The binder covered a surface made mostly of loops, with contributions from helices and strands, on a RidA family protein from Pseudomonadota.

Target sequence: MSITRYESSAVYSKVTEANGMVFTAGVIPTDLARDVTGQTSEVLAEIDRLLALAGTDKSKVVQATVWLNDIRHRDGMNTAWSAWLGGKDAPARACVEAKLIDPRMLVEISVVAVK

Starting antibody Fv: VH: EVQLVESGGGLVQPGGSLRLSCAASGFTISDFLMNWVRQAPGKGLEWVGEIKNEDLDFTTHYAESVKGRFTISRDDSKNSLYLQMNSLKTEDTAVYYCARLGYYFAFERDEEYYKAPWGQGTTVTVSS VL: DIVMTQTPLSLSVTPGQPASISCKSSQSLQIGKGPILLNWVLQKPGQSPQRLIYEASNRASGVPDRFSGSGSGTDFTLKISRVEAEDVGVYYCMQRASRYTFGQGTKLEIK

All structures and binding effects were computed rather than measured. Numbering is sequential along each chain; binder residues carry VH or VL, and the rest are the target's. Each mutant was built on, and compared with, the incumbent, the best design so far.

## VH L33Y

With VH L33Y, the binder was predicted to bind far more avidly, and this mutant became the incumbent. The starting design could not be placed reliably on the target, whereas VH Tyr33, in CDR-H1, hydrogen-bonded to Asp102. Tyrosine offers a carboxylate the donor that leucine lacks, which may have helped anchor the antibody.

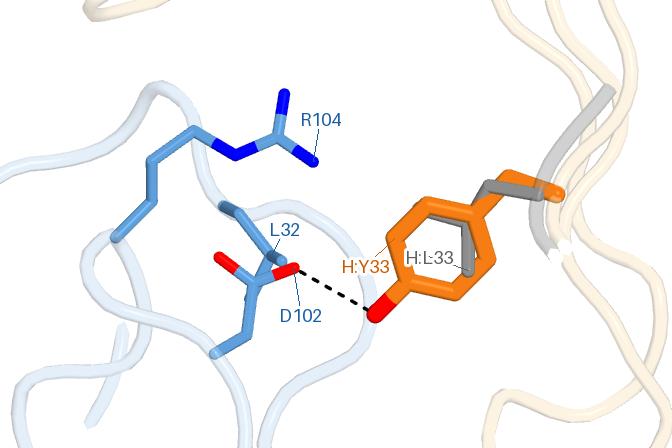
VH L33Y, with the old side chain gray, the new one orange, and target Leu32, Asp102 and Arg104 blue. The close-ups each come from a single predicted structure, whose polar contacts are dashed; the description keeps to bonds found in a majority of the models.

## VH F105L and VL Y100P

If tested, VH F105L with VL Y100P was expected to come out behind the incumbent. In CDR-H3, VH Phe105 had rested against Lys99, Ile101, Asp102 and Pro103, while leucine only grazed Ile101. In CDR-L3, proline forfeited the hydrogen bond from VL Tyr100 to Arg104. Either loss could have been responsible.

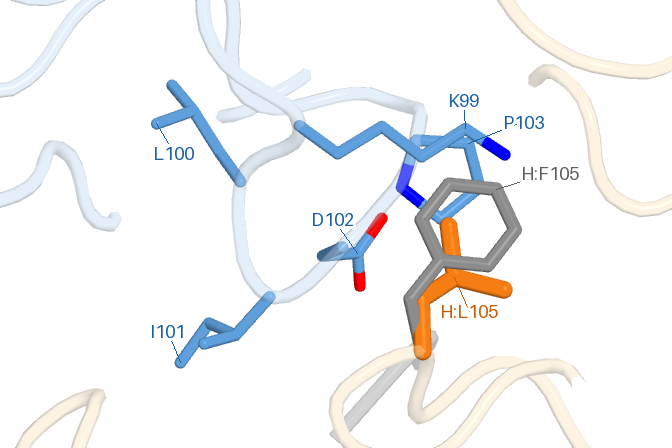
VH F105L with target residues Lys99 through Pro103.

## VL Y100W

VL Y100W underperformed the incumbent in the predictions. Tryptophan lost the hydrogen bond to Arg104 and found no lasting contact, although VH Glu50 gained a salt bridge to that arginine. An aromatic ring alone apparently could not replace tyrosine.

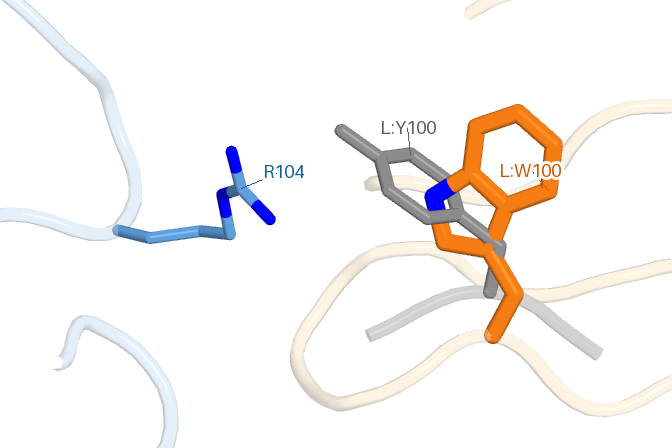
VL Y100W with target Arg104.

## VL R96E

The VL R96E mutant was predicted to bind more tightly than the incumbent, and replaced it. In CDR-L3, VL Arg96 had only brushed Arg104, whereas the glutamate hydrogen-bonded to it through its own backbone. Removing a positive charge near Arg104 plausibly let the loop settle closer.

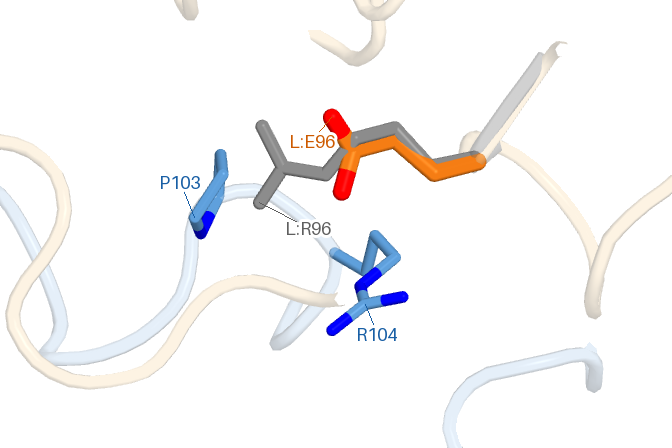
VL R96E with target Pro103 and Arg104.

## VH L56W and VH F105V

With VH L56W and VH F105V, modelled binding was much weaker. In CDR-H2, VH Leu56 had nestled among Ile28, Thr30, Leu32 and Met105. Tryptophan lost the last two, while reaching Ile101 and hydrogen-bonding to the Pro29 backbone. VH Val105 gave up phenylalanine's packing and backbone hydrogen bond with Ile101. The two effects could not be separated.

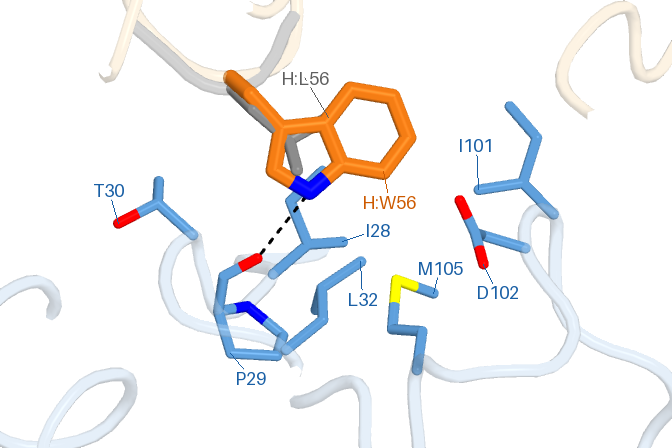
VH L56W with target Ile28, Pro29, Thr30, Leu32, Ile101 and Met105.

## VL R99M

VL R99M was expected to trail the incumbent in a test. VL Arg99, in CDR-L3, had formed a salt bridge with Asp31 and leaned on Ala33, while methionine merely skimmed Arg104. Losing the charge pair was the likely cost, though VL Leu37 also lost its packing against Arg104.

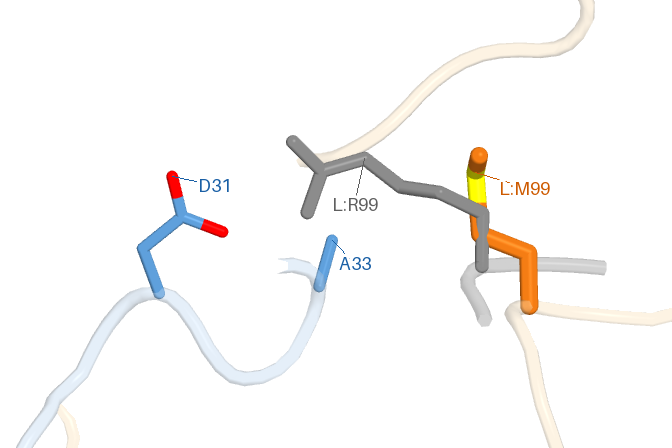
VL R99M with target Asp31 and Ala33.

## VL I31R and VL A97L

Together, VL I31R and VL A97L roughly matched the incumbent in predicted binding. In CDR-L1, VL Ile31 had lain against Arg104. Arginine instead hydrogen-bonded to the backbones of Leu32, Ala33 and Arg34, bonded to Asn69 through its own backbone, and met Leu106. VL Leu97, like the alanine before it, made only glancing contacts. The contacts did not explain why the added bonds brought no gain.

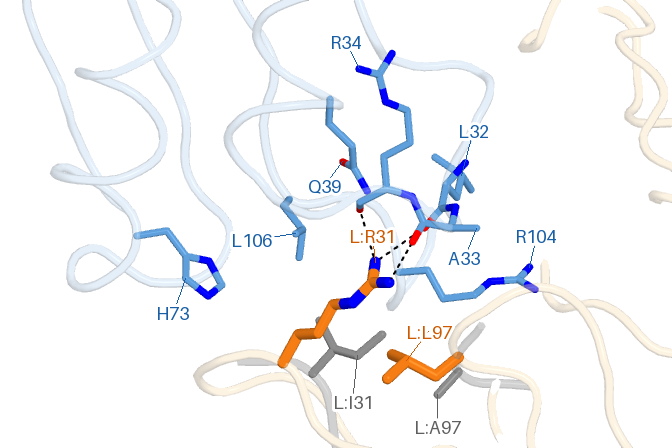
VL I31R and VL A97L with target Leu32, Ala33, Arg34, Arg104 and Leu106.

## VH Y104D and VL A97I

The mutant carrying VH Y104D and VL A97I was predicted to bind far less tightly. Aspartate abandoned the packing of VH Tyr104, in CDR-H3, against Ile101, and VL Ile97 hardly reached the target. The backbone bond from VH Phe105 to Ile101 and the salt bridge from VL Arg99 to Asp31 also vanished. A carboxylate is a poor neighbour for isoleucine, but neither mutation was tried alone.

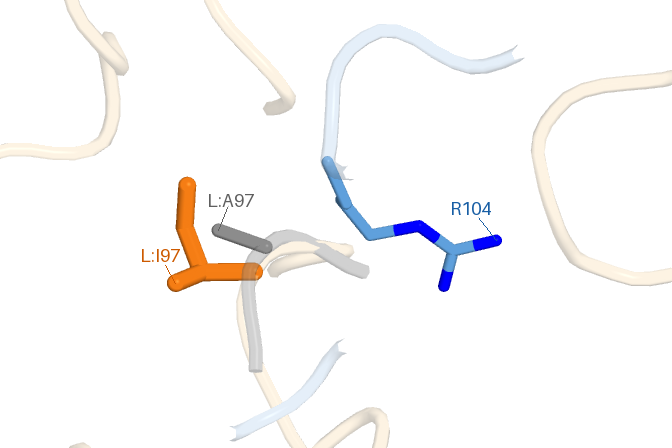
VL A97I with target Arg104.

## VH D55F

With VH D55F, the binder was expected to bind less avidly. VH Asp55, in CDR-H2, had made faint contact with Tyr12 and Ile28, and phenylalanine pressed against both, as well as Ile101. However, VH Phe105 lost its backbone bond to Ile101, so the new packing may have come at another loop's expense.

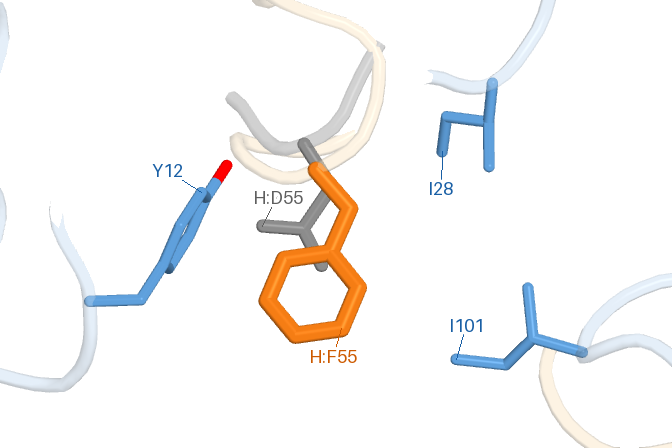
VH D55F with target Tyr12, Ile28 and Ile101.

## VH Y33A and VH D57N

If tested, VH Y33A with VH D57N was expected to fall far behind the incumbent. Alanine removed the hydrogen bond to Asp102. In CDR-H2, asparagine relieved the like-charge contact between VH Asp57 and Glu46, but reduced a salt bridge with Lys14 to a hydrogen bond. Packing against Leu32 and Ile101 also suffered. The earlier gain from VH Tyr33 suggested that its removal contributed.

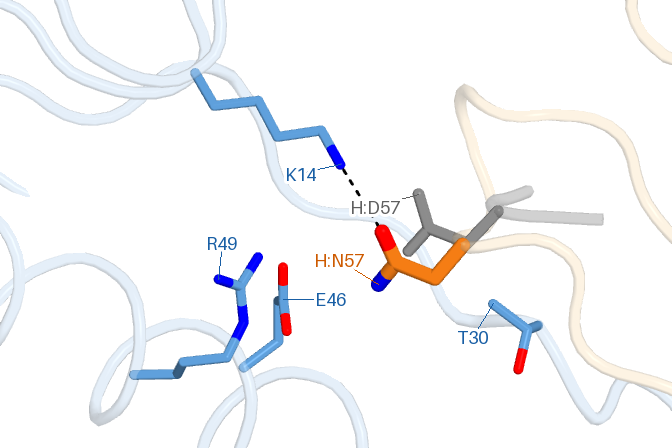
VH D57N with target Lys14, Thr30, Glu46 and Arg49.

## VH L56N

VH L56N underperformed the incumbent by a wide computed margin. Leucine's fit among Ile28, Thr30, Leu32 and Met105 gave way to marginal contacts. A polar amide probably suited this largely hydrophobic patch poorly, despite its similar size.

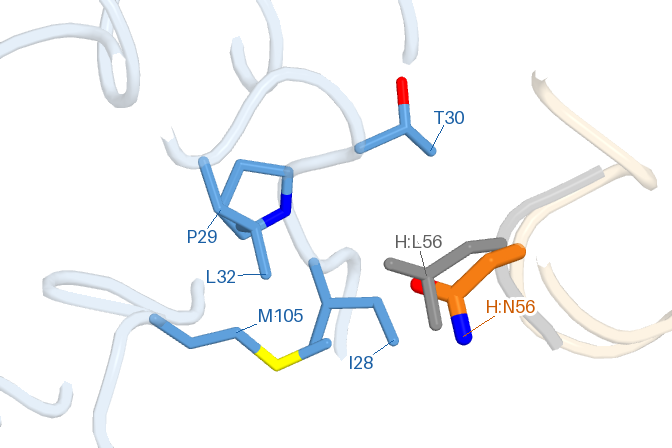
VH L56N with target Ile28, Pro29, Thr30, Leu32 and Met105.

## VH A106E and VL I31K

The mutant combining VH A106E and VL I31K was predicted to bind more tightly, and became the incumbent. VL Lys31 kept isoleucine's packing against Arg104, added Leu106, and hydrogen-bonded to the Leu32 backbone and, through its own backbone, to Asn69. In CDR-H3, VH Ala106 had brushed Ile101 and Pro103, while glutamate held no stable contact, and VH Tyr104 and VH Phe105 let go of Ile101. The new contacts pointed to the lysine, but the gain belonged to the pair.

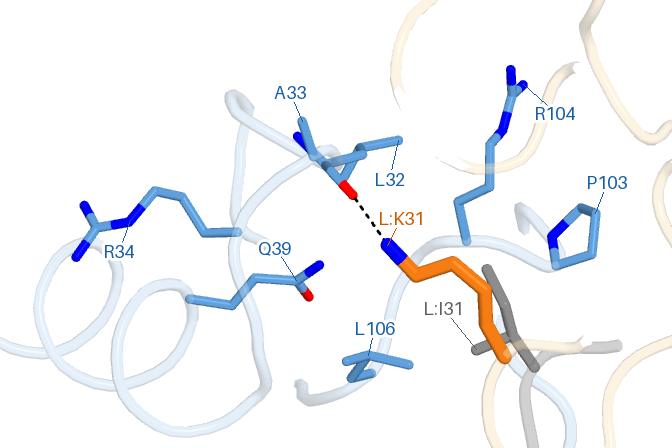
VL I31K with target Leu32, Arg104 and Leu106.

## VH K52T

With VH K52T, the binder was predicted to hold the target less avidly. VH Lys52, in CDR-H2, had rested on Leu32, and threonine made no steady contact. Lysine's long hydrocarbon stem probably supplied reach that threonine lacked.

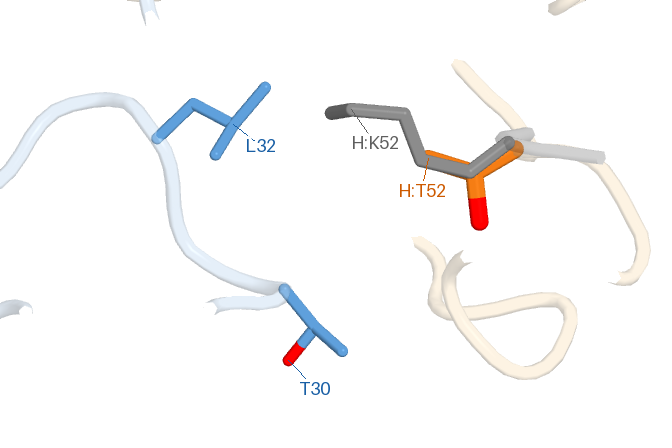
VH K52T with target Thr30 and Leu32.

## VL K31N

VL K31N was expected to come out behind the incumbent. Asparagine retained the Asn69 and Leu106 contacts, but lost the bond to the Leu32 backbone and the packing against Arg104. It was presumably too short to link those two target loops as lysine had.

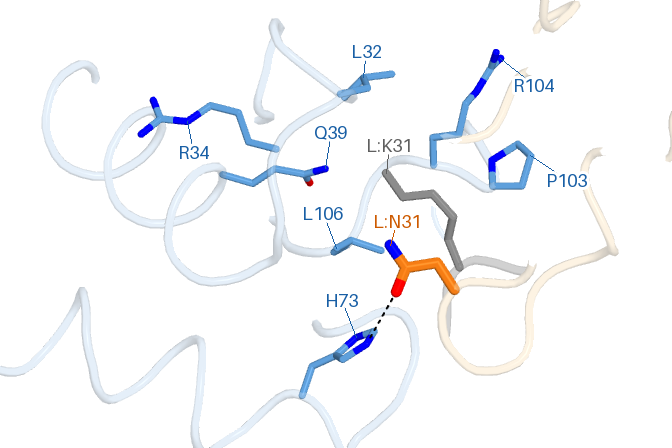
VL K31N with target Leu32, Arg104 and Leu106.

## VL L37Y

VL L37Y greatly underperformed the incumbent in the predictions. Like VL Leu37, in CDR-L1, tyrosine sat against Pro103 and Arg104, and it added hydrogen bonds to their backbones. These contacts did not account for the drop, although the larger ring may have strained the fit.

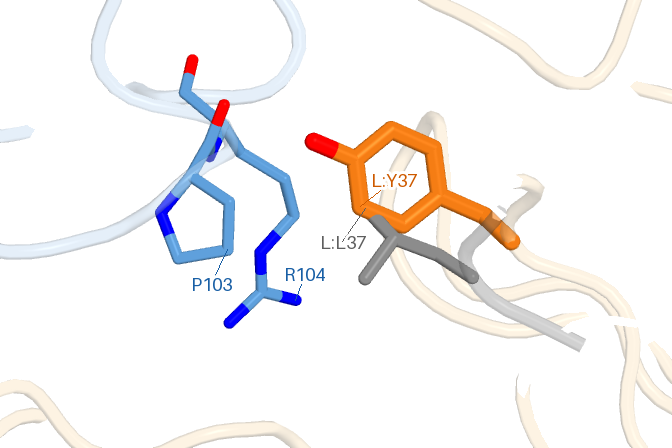
VL L37Y with target Pro103 and Arg104.

## The best design and what the target favored

The best design carried VH L33Y, VH A106E, VL I31K and VL R96E. It had a confidently modelled interface and was predicted to bind far better than the start.

Its sequence: VH: EVQLVESGGGLVQPGGSLRLSCAASGFTISDFYMNWVRQAPGKGLEWVGEIKNEDLDFTTHYAESVKGRFTISRDDSKNSLYLQMNSLKTEDTAVYYCARLGYYFEFERDEEYYKAPWGQGTTVTVSS VL: DIVMTQTPLSLSVTPGQPASISCKSSQSLQKGKGPILLNWVLQKPGQSPQRLIYEASNRASGVPDRFSGSGSGTDFTLKISRVEAEDVGVYYCMQEASRYTFGQGTKLEIK

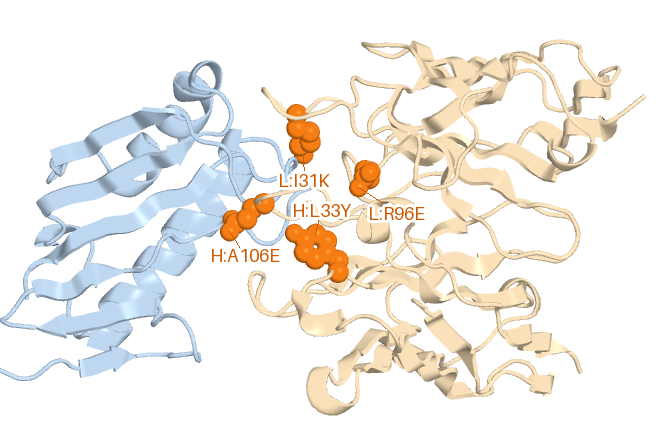
The final complex, with the target pale blue, the binder pale orange, and side chains that differ from the start as orange spheres.

The predictions favored a binder that engaged two target loops, Ile28 to Arg34 and Lys99 to Leu106. The first suited a hydrophobic leucine at VH 56, a long lysine at VH 52 against Leu32, and a positive arginine at VL 99 opposite Asp31. The second suited hydrogen-bonding tyrosines at VH 33 and VL 100, for Asp102 and Arg104, along with glutamate rather than arginine at VL 96 and leucine at VL 37. Lysine at VL 31 spanned both loops. Aromatic residues at VH 104 and VH 105 also seemed worth keeping, though they were changed only in double mutants.

The predictions argued against a polar amide at VH 56, shorter side chains at VH 52 or VL 31, an uncharged residue at VL 99, and added aromatic bulk at VH 55, VL 37 or VL 100, even where it brought new contacts.